The target is a hemerythrin-like domain-containing protein from Actinomycetes.

Target sequence: MEAGFCAALTARHEGEDRLLFPAIAEQHPGLRDTLRSLGQDHSMIAYLLAGLQAAVDRAAPSAELDRHLEGVAAIMESHFRFEERQLLTVLETLALDTDPRSVLGPL

Starting binder sequence: PKKLFKKLFKKLKKKLKKLRKRLKKDKKELKKFLKKNSKSGSGSESGKKKEKFLIKKYLISIIMVTILQIFMFKLFFIFIKVVKKEKKKK

In silico complex, binder last:
């Protein structure tokens, strides 16, 4: 049984979300809501993958497996596009904030 | 189910390749900056600010690659179960 391998992968993913994202949010409080939203999406994908695995384990019909896969694929594609856009926007905004906001100075 | 798995894997592999290229680029940029800064001294505040930005940029690229890889591994494990069950059914 490969249950230990699946559990290890899940724990590694959860550790990254619980340790890394809060540390980033502490240094950059303006990112807190974005990182929380990304973590919620990761939890939803993990939940959907667990549902797909359960359907495979109970030998669900091919049509049911295809519906699960189509749903997982749509959610993953939407999430990774959103994740890339959000994190790149944060990098661009942070670079501007460190340089152009210091130029804005006192009004 | 095998066709949809393969279609999804193809899309995810393409995304992973793009993200890995970004990771390599960000790593190289950071290394180049650190090497240049060690020659001119790392005491400048502008240099410290740029270094922190490049480290953050590299860290974000690591995060995107790592998370995608983890989900691809989980998906692959499920795919292997499907292949085994279809062979047993045959």
């Amino acid at each position: 049984m490969e249950a230990g391998f699946c559990a290890a992968l899940t724990a590694r993913h959860e550790g990254e979300d619980r340790l890394l994202f809060p540390a980033i949010a502490e240094q950059h409080p303006g990112l807190r809501d974005t990182l929380r939203s990304l973590g919620q999406d990761h939890s939803m994908i993990a939940y959907l993958l667990a549902g797909l695995q359960a359907a495979v384990d109970r030998a669900a019909p091919s049509a049911e497996l295809d519906r699960h896969l189509e749903g997982v694929a749509a959610i993953m594609e939407s999430h990774f596009r959103f994740e890339e856009r959000q994190l790149l926007t944060v990098l661009e905004t942070l670079a501007l904030d460190t340089d152009p906001r210091s130029v804005l100075g006192p009004l | 189910p095998k066709k949809l798995f393969k279609k999804l894997f193809k899309k995810l592999k393409k995304k992973l390749k793009k993200l890995r290229k970004r990771l390599k680029k960000d790593k190289k940029e950071l290394k180049k900056f650190l090497k240049k800064n060690s020659k001119s001294g790392s005491g400048s505040e502008s240099g410290k600010k740029k270094e922190k930005f490049l480290i953050k940029k590299y860290l974000i690229s690591i995060i995107m690659v790592t998370i995608l890889q983890i989900f691809m591994f989980k998906l692959f494990f499920i795919f292997i179960k499907v292949v085994k069950k279809e062979k047993k059914k045959k």

The structures and binding effects described here may be plausible, but all are computed and none is measured.

## Candidate 1

What is modeled here is Leu4→Val, Arg22→Ile, Leu59→Ala and Leu68→Thr in the binder, and together they appear to impair binding. In the first helix, Leu4 lies against the target's Asp66, Leu69 and Glu70, while the shorter valine reaches only Leu69. Ile22 gives up arginine's salt bridge to target Glu84 and its contact with Leu88. In the second helix, Thr68 loses target Phe80, and position 59 makes no lasting contact either way. The binder also shifts, and no single change can be blamed.

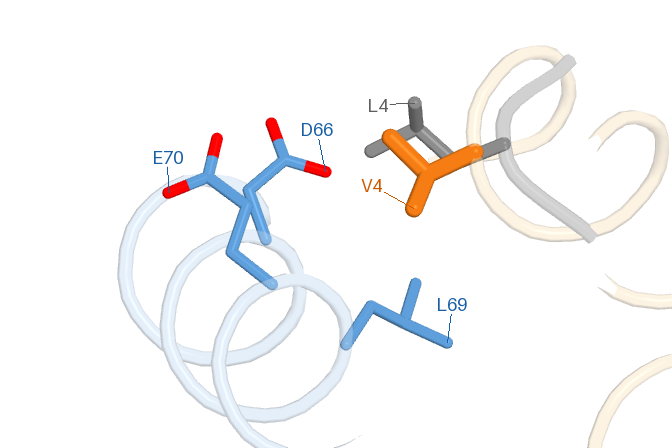
Leu4→Val beside target Asp66, Leu69 and Glu70, with the old side chain in gray, the new one in orange and the target's residues in blue. Only one of the repeated predictions is pictured each time, with dashes for its possible hydrogen bonds; the description keeps to bonds found in a majority of the models.

## Candidate 2

The Pro1→Ala, Lys18→Arg, Phe71→Lys and Lys90→Gln changes greatly reduce predicted affinity relative to the starting design, and the binder cannot be placed reliably. Phe71, in the second helix, normally sits among target His13, His42, Ile45, Ala46, Leu49, Met76 and Phe80. A charge in this largely nonpolar site is the likeliest cause, though it is not tested alone. Of the others, Pro1 touches target Leu65, Lys18 grazes Glu84, and Lys90 is off the interface.

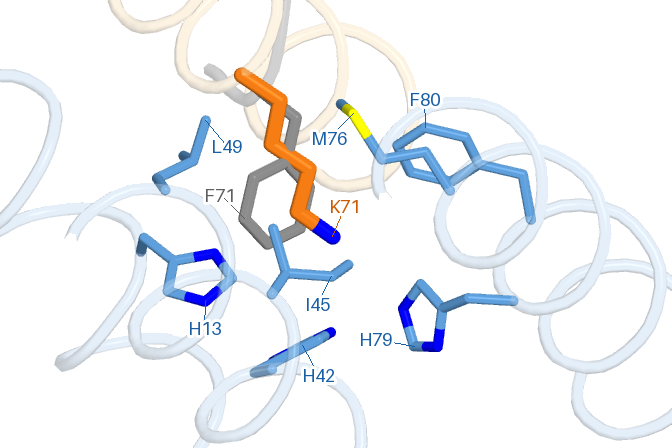
Phe71→Lys among target His13, His42, Ile45, Leu49, Met76 and Phe80.

## Candidate 3

In the variant with Leu8→Ile, Lys11→His, Phe71→Thr and Lys85→Tyr, predicted recognition of the target is far poorer, with no dependable bound structure. Threonine is probably too small and polar to fill the space left by Phe71. The other changes may also matter, since they disturb Leu8 against target Ala73, the salt bridge from Lys11 to target Glu77, and Lys85 against target Val56 and Asp57.

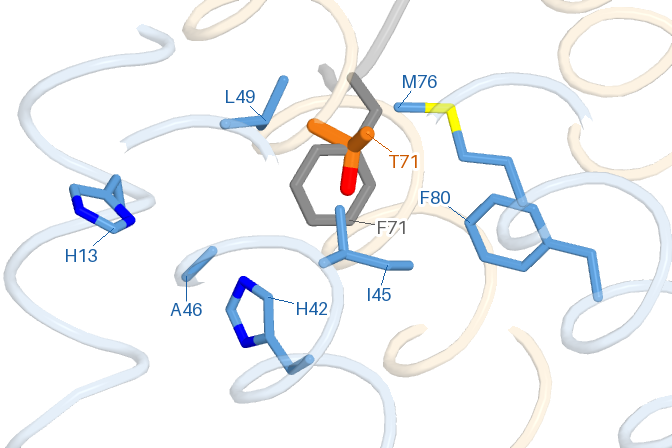
Phe71→Thr with target His42, Ile45, Ala46, Leu49 and Phe80.

## Candidate 4

Under Pro1→Thr, the interface is expected to become weaker. At the binder's N-terminus, threonine keeps proline's contact with target Leu65 and adds a hydrogen bond to Asp66. Further along, binder Lys15 loses its salt bridge to target Glu84. An exposed hydrogen bond competes with water and may be worth too little to offset that loss. The starting design remains the best design so far.

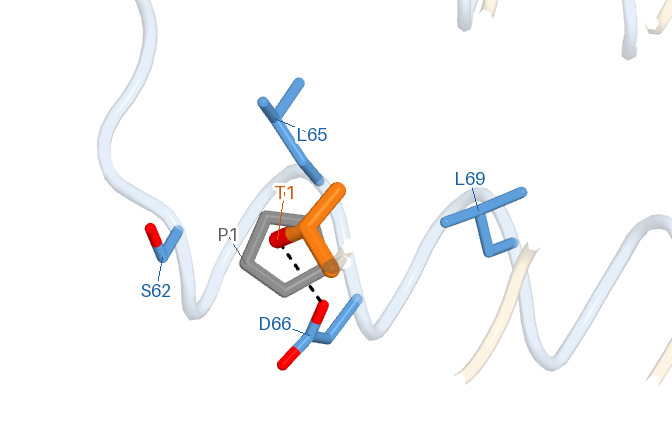
Pro1→Thr near target Ser62, Leu65, Asp66 and Leu69.

## Candidate 5

Ile63→Tyr and Phe76→Tyr are modeled together, and they appear to enhance binding. Ile63, in the second helix, touches target Leu20 and Phe21. Tyrosine keeps these, extends to Glu16, His42 and Leu87, and hydrogen-bonds to Asp17 and His42. A ring with a polar tip seems well suited to this mix of greasy and polar neighbors. Position 76 stays off the interface, so Tyr63 is the more likely source of the gain, although it is not isolated. Both changes are carried forward.

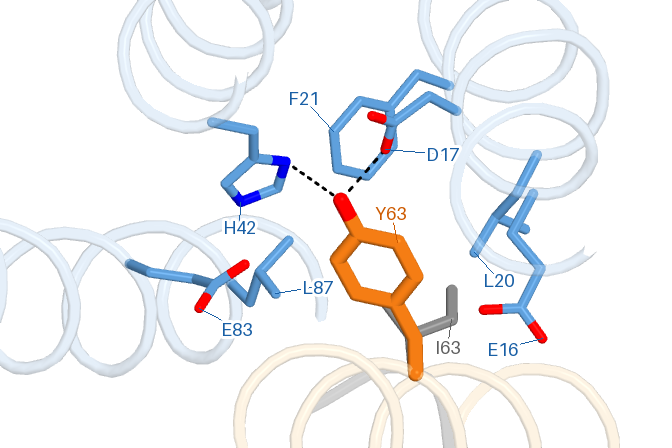
Ile63→Tyr among target Glu16, Asp17, Leu20, Phe21, His42 and Leu87.

## Candidate 6

The Leu75→Glu change sharply reduces predicted affinity compared with the best design so far, now candidate 5, and leaves the binding geometry uncertain. Leu75, in the second helix, only brushes target Leu49 and Leu69. Those neighbors are nonpolar, however, and a carboxylate would probably shed water there without finding a partner. Even a lightly engaged position can be restrictive.

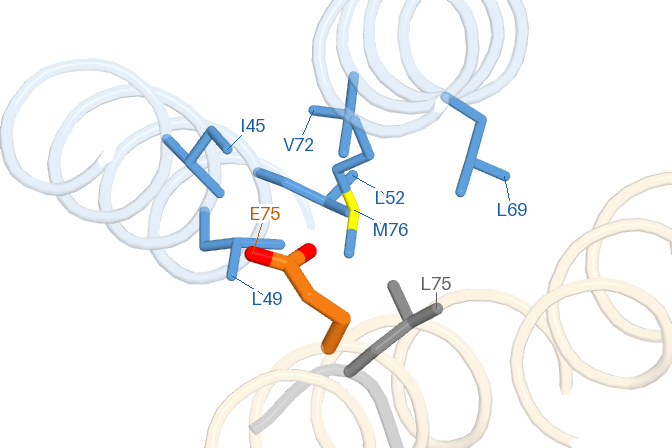
Leu75→Glu, laid onto the earlier design's pose, near target Leu49, Leu52 and Leu69.

## Candidate 7

With Leu68→Ala and Phe71→Tyr, modeled recognition is much poorer than in the best design so far, and no trustworthy complex emerges. Both original residues rest against target Phe80, and Phe71 also meets His42, Ile45, Ala46 and Leu49. Alanine removes nonpolar bulk, while tyrosine brings a hydroxyl that may lack room or a partner. Either could be responsible.

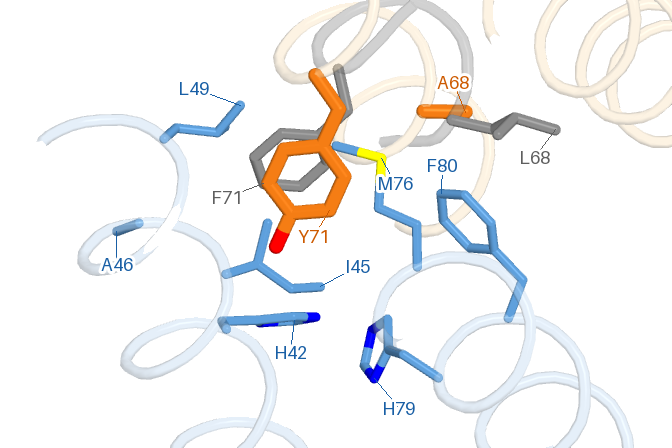
Phe71→Tyr and Leu68→Ala with target His42, Ile45, Leu49 and Phe80.

## Candidate 8

Under Ile67→Gln, the predicted interface becomes much weaker. Ile67 sits one helical turn from binder Phe71 and touches target His13, His42 and Phe80. Glutamine retains only His42, and Phe71 loses touch with target Ala46. This lone change suggests that the middle of the second helix needs compact, nonpolar side chains here, which a flexible amide cannot imitate.

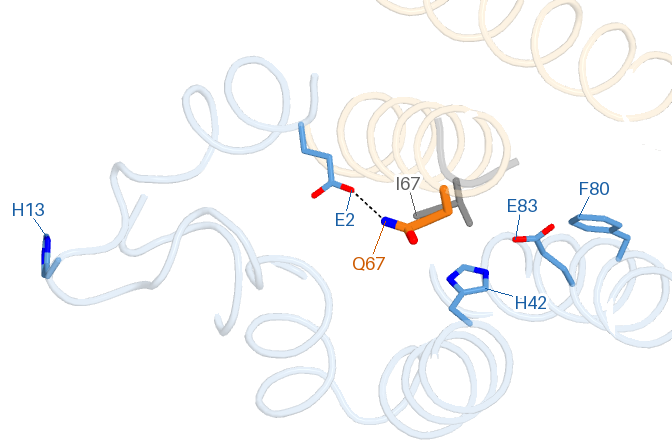
Ile67→Gln beside target His13, His42 and Phe80.

## Candidate 9

This model combines Pro1→Met, Leu19→Gln, Lys49→Asp and Phe77→Leu, which appear to impair binding severely, leaving no clear docking position. The original contacts are scattered: Pro1 with target Leu65, Leu19 faintly with Glu84, Lys49 with Thr98, and Phe77 with Cys6. Losing proline may contribute, as in candidate 4, but these contacts do not explain so large a drop.

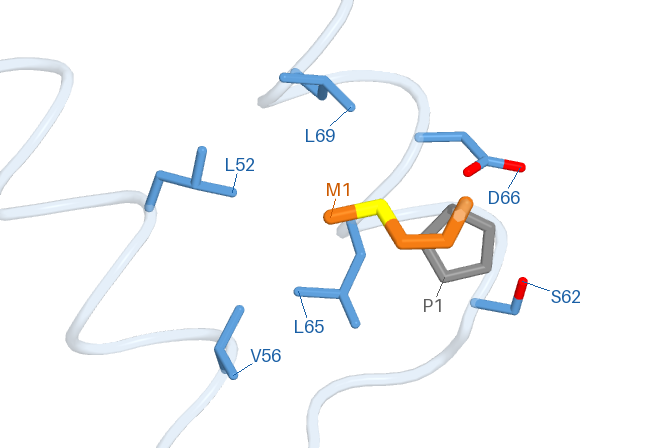
Pro1→Met near target Val56, Ser62, Leu65 and Asp66.

## Candidate 10

The Ile60→Tyr and Tyr63→His changes greatly lower predicted affinity, and the binder finds no convincing placement. Ile60 fits against target Leu87 and Leu91, where a tyrosine may be too bulky. Histidine at 63 is shorter and more polar than tyrosine, so it may neither cover target Leu20 and Phe21 as well nor reach Asp17. The two effects cannot be separated.

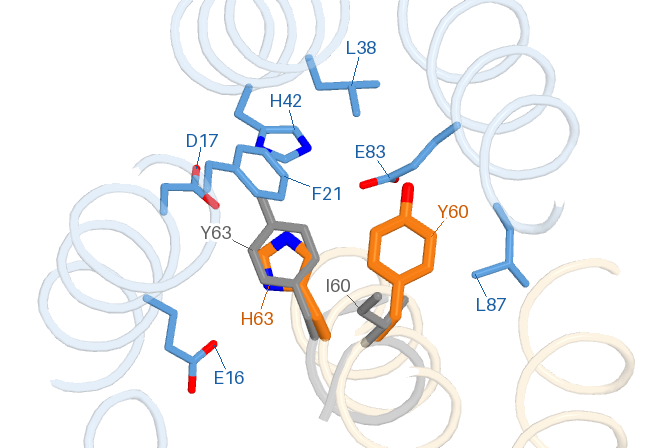
Tyr63→His and Ile60→Tyr with target Asp17, Phe21, His42 and Leu87.

## Candidate 11

In the Phe5→Asn variant, computed recognition is far poorer, and the complex is no longer well defined. Binder Phe5 lies near the start of the first helix, against target Leu52 and Leu69. A small polar amide cannot supply the same nonpolar surface, so this ring probably anchors that end of the binder.

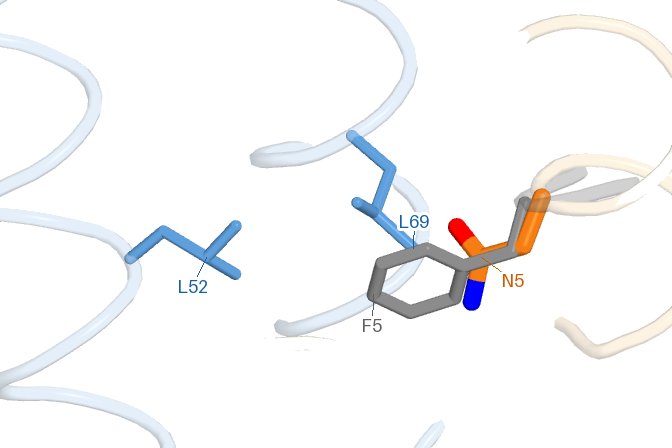
Phe5→Asn beside target Leu52 and Leu69.

## Candidate 12

Under Lys18→Arg, Phe53→Met, Leu68→Ala and Phe71→Met, the interface is expected to become much weaker, and its structure is unresolved. Arginine preserves the charge that pairs Lys18 with target Glu84. The other changes remove the Phe53 ring from target Leu94, Ala95 and Thr98 and thin the cluster around target Phe80. Methionine is nonpolar but may be a poor stand-in for a flat, rigid ring, although Ala68, shared with candidate 7, is also a suspect.

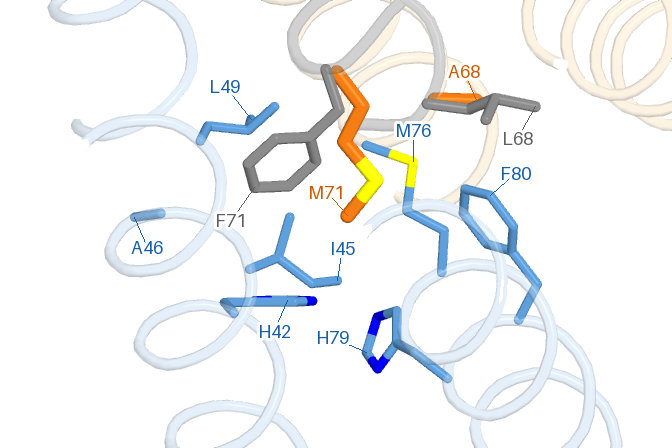
Phe71→Met and Leu68→Ala with target His42, Ile45, Leu49 and Phe80.

## Candidate 13

Modeled here are Leu4→Arg and Leu75→Phe, and they appear to impair binding badly, with no reliable bound arrangement. Arginine might seem a match for target Asp66 and Glu70, but Leu4 also covers the nonpolar Leu69. Leu75 grazes that same target leucine and Leu49, where a ring takes more room. Both changes could therefore disturb one hydrophobic patch.

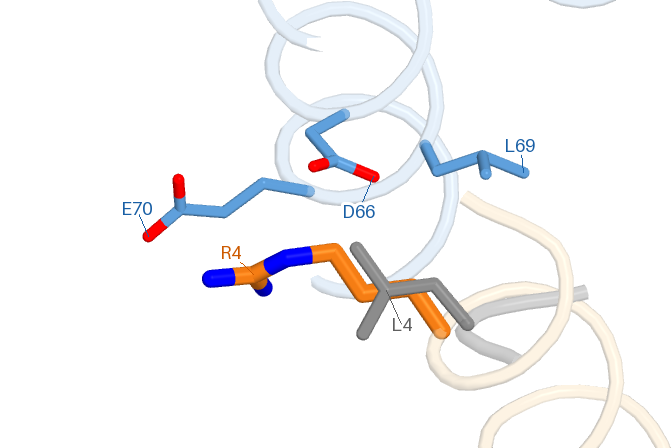
Leu4→Arg beside target Asp66, Leu69 and Glu70.

## Candidate 14

The Leu4→Tyr, Lys15→Arg, Lys57→Pro and Ile60→Val changes reduce predicted affinity. Tyr4 keeps leucine's neighbors and adds a hydrogen bond to target Glu70. Arg15 keeps the Glu84 salt bridge and hydrogen-bonds to the backbone of target Phe80, but comes close to the like-charged Arg81. Pro57 still touches target Leu91, and Val60 still meets Leu87 and Leu91. Charge repulsion, or strain from a proline within the second helix, may outweigh the added bonds.

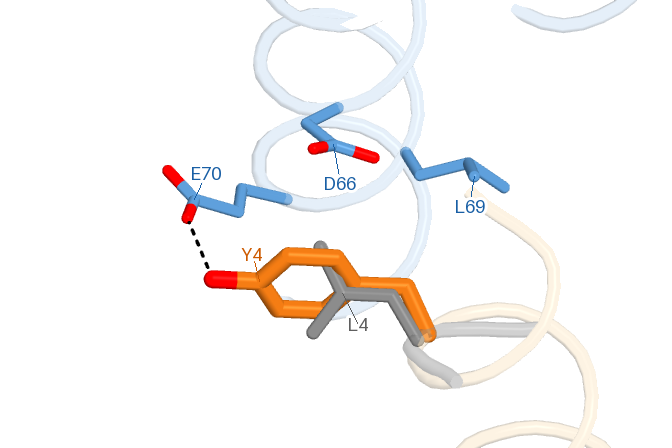
Leu4→Tyr beside target Asp66, Leu69 and Glu70.

## Candidate 15

In the variant with Lys11→Arg and Lys57→Leu, predicted recognition is far poorer than in the best design so far. Arg11 keeps the salt bridge to target Glu77 but no longer lies snugly against it, and Leu57 touches target Leu91 as lysine does. Elsewhere, binder Arg22 loses its salt bridge to target Glu84, and Tyr63 parts from target Leu87. These modest differences do not fully account for the size of the loss.

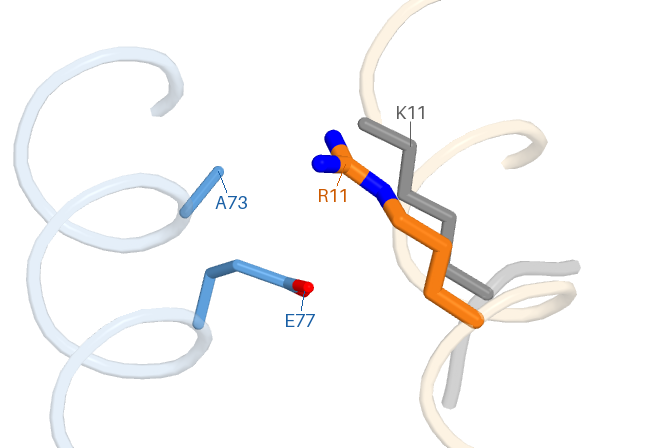
Lys11→Arg near target Ala73 and Glu77.

## Candidate 16

Under Lys18→Arg alone, the interface is predicted to become stronger. Both side chains form a salt bridge from the first helix to target Glu84, and arginine's broader charged group may make the better pairing. The contacts offer no clear explanation, since binder Arg22 loses its own bridge to Glu84 and binder Leu12 loses target Met76. The result suggests that the other changes caused the losses in candidates 2 and 12. Arg18 is carried forward.

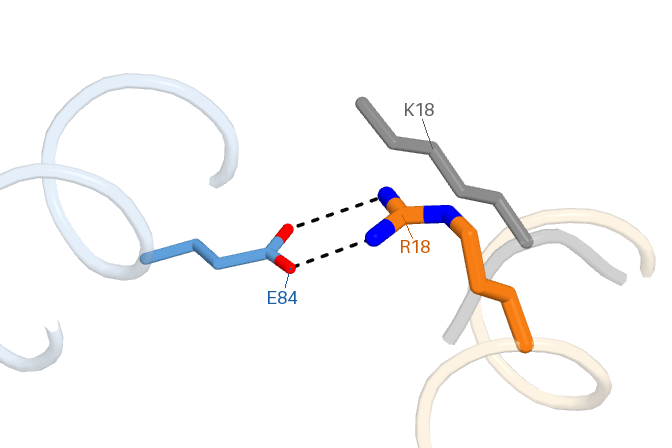
Lys18→Arg beside target Glu84.

## Candidate 17

The model with Lys56→Ile, Ile70→Phe, Met72→Ile and Ile80→Gln appears to bind better than candidate 16. Ile56 trades lysine's hydrogen bond to target His28 for side-chain contact with Gln27 and His28. Nearby, binder Lys52 now hydrogen-bonds to the backbone of target Gln27, and Tyr63 reaches target Ile24. Phe70 meets target His13, which Ile70 does not steadily touch in candidate 16. Positions 72 and 80 stay off the interface. Wider coverage by the second helix plausibly explains the gain, but no change is isolated. All four are carried forward.

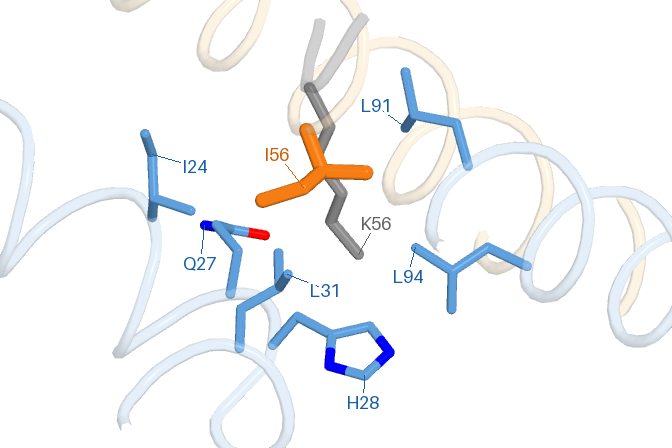
Lys56→Ile near target Ile24, Gln27, His28 and Leu94.

## Candidate 18

The Arg18→Met and Lys50→Phe changes lower predicted affinity relative to the best design so far, now candidate 17. Uncharged methionine loses the salt bridge to target Glu84, while Phe50 reaches target Thr98 from a position that had no contact. The binder shifts, gaining some contacts but losing those of Ile56 and Lys52 with target Gln27 and of Arg22 with target Leu88. The result fits a preference for positive charge at 18, though Phe50 may share the blame.

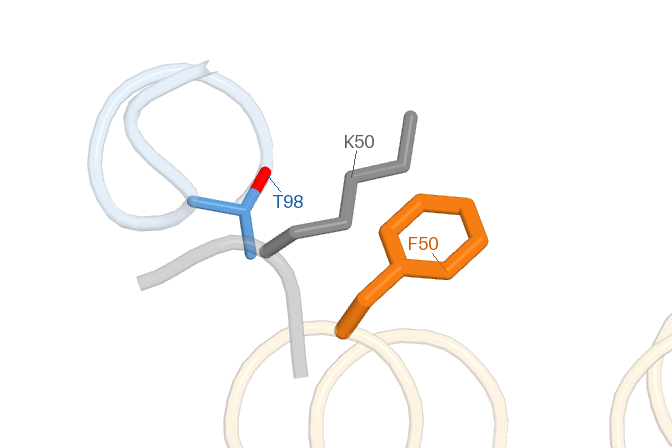
Lys50→Phe beside target Thr98.

## Candidate 19

In the Leu75→Phe variant, modeled recognition is poorer than in the best design so far. Where leucine only skims target Leu49 and Leu69, the ring presses against Leu52 and Leu69. A few contacts form elsewhere, but binder Lys52 loses target Gln27 and Arg22 loses target Leu88. The extra bulk may unsettle the fit along the helices. The drop is smaller than in candidate 13, hinting that Arg4 adds harm there, although the parent designs differ.

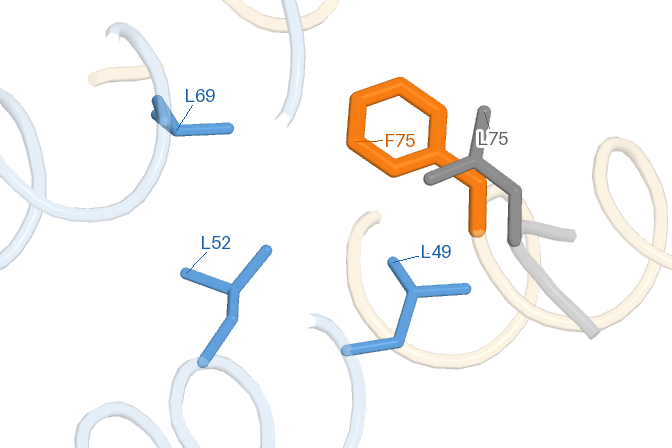
Leu75→Phe among target Leu49, Leu52 and Leu69.

## What the target wants

The best design overall is candidate 17, which carries Lys18→Arg, Lys56→Ile, Ile63→Tyr, Ile70→Phe, Met72→Ile, Phe76→Tyr and Ile80→Gln. It is predicted to bind far better than the starting design, with a confidently modeled interface.

Final binder sequence: PKKLFKKLFKKLKKKLKRLRKRLKKDKKELKKFLKKNSKSGSGSESGKKKEKFLIIKYLISIYMVTILQFFIFKLYFIFQKVVKKEKKKK

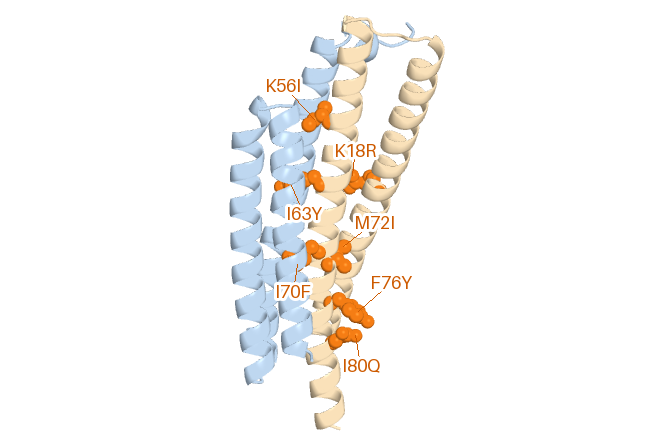
The whole final complex, with the target in pale blue, the binder in pale orange and side chains that differ from the start as orange spheres.

The predictions favor a nonpolar core on the binder's second helix: Ile67, Leu68 and Phe71 around target Phe80, with Phe71 also reaching His42, Ile45, Ala46 and Leu49. The evidence is direct for Ile67, whereas 68 and 71 are only changed alongside other positions. On the first helix, they favor the Phe5 ring against target Leu52 and Leu69, with Pro1 and probably Leu4 nearby. At binder position 75, leucine does better than either a charge or a ring.

Around this core, the favored design places Tyr63 against target Leu20, Ile24, Leu35, His42 and Leu87. Its earlier hydrogen bonds are absent from the final model, so its bulk may matter more. Ile56 by target Gln27 and His28, and Phe70 by target His13, extend the surface. Positive side chains meet the target's acids: Lys11 at Glu77, Lys15 and Arg18 at Glu84, and Lys81 at Asp57.

The predictions disfavor polar or charged residues in the hydrophobic patches and, less certainly, smaller side chains in the core or proline within the second helix. An added hydrogen bond or contact does not by itself improve predicted binding, particularly when others are lost elsewhere.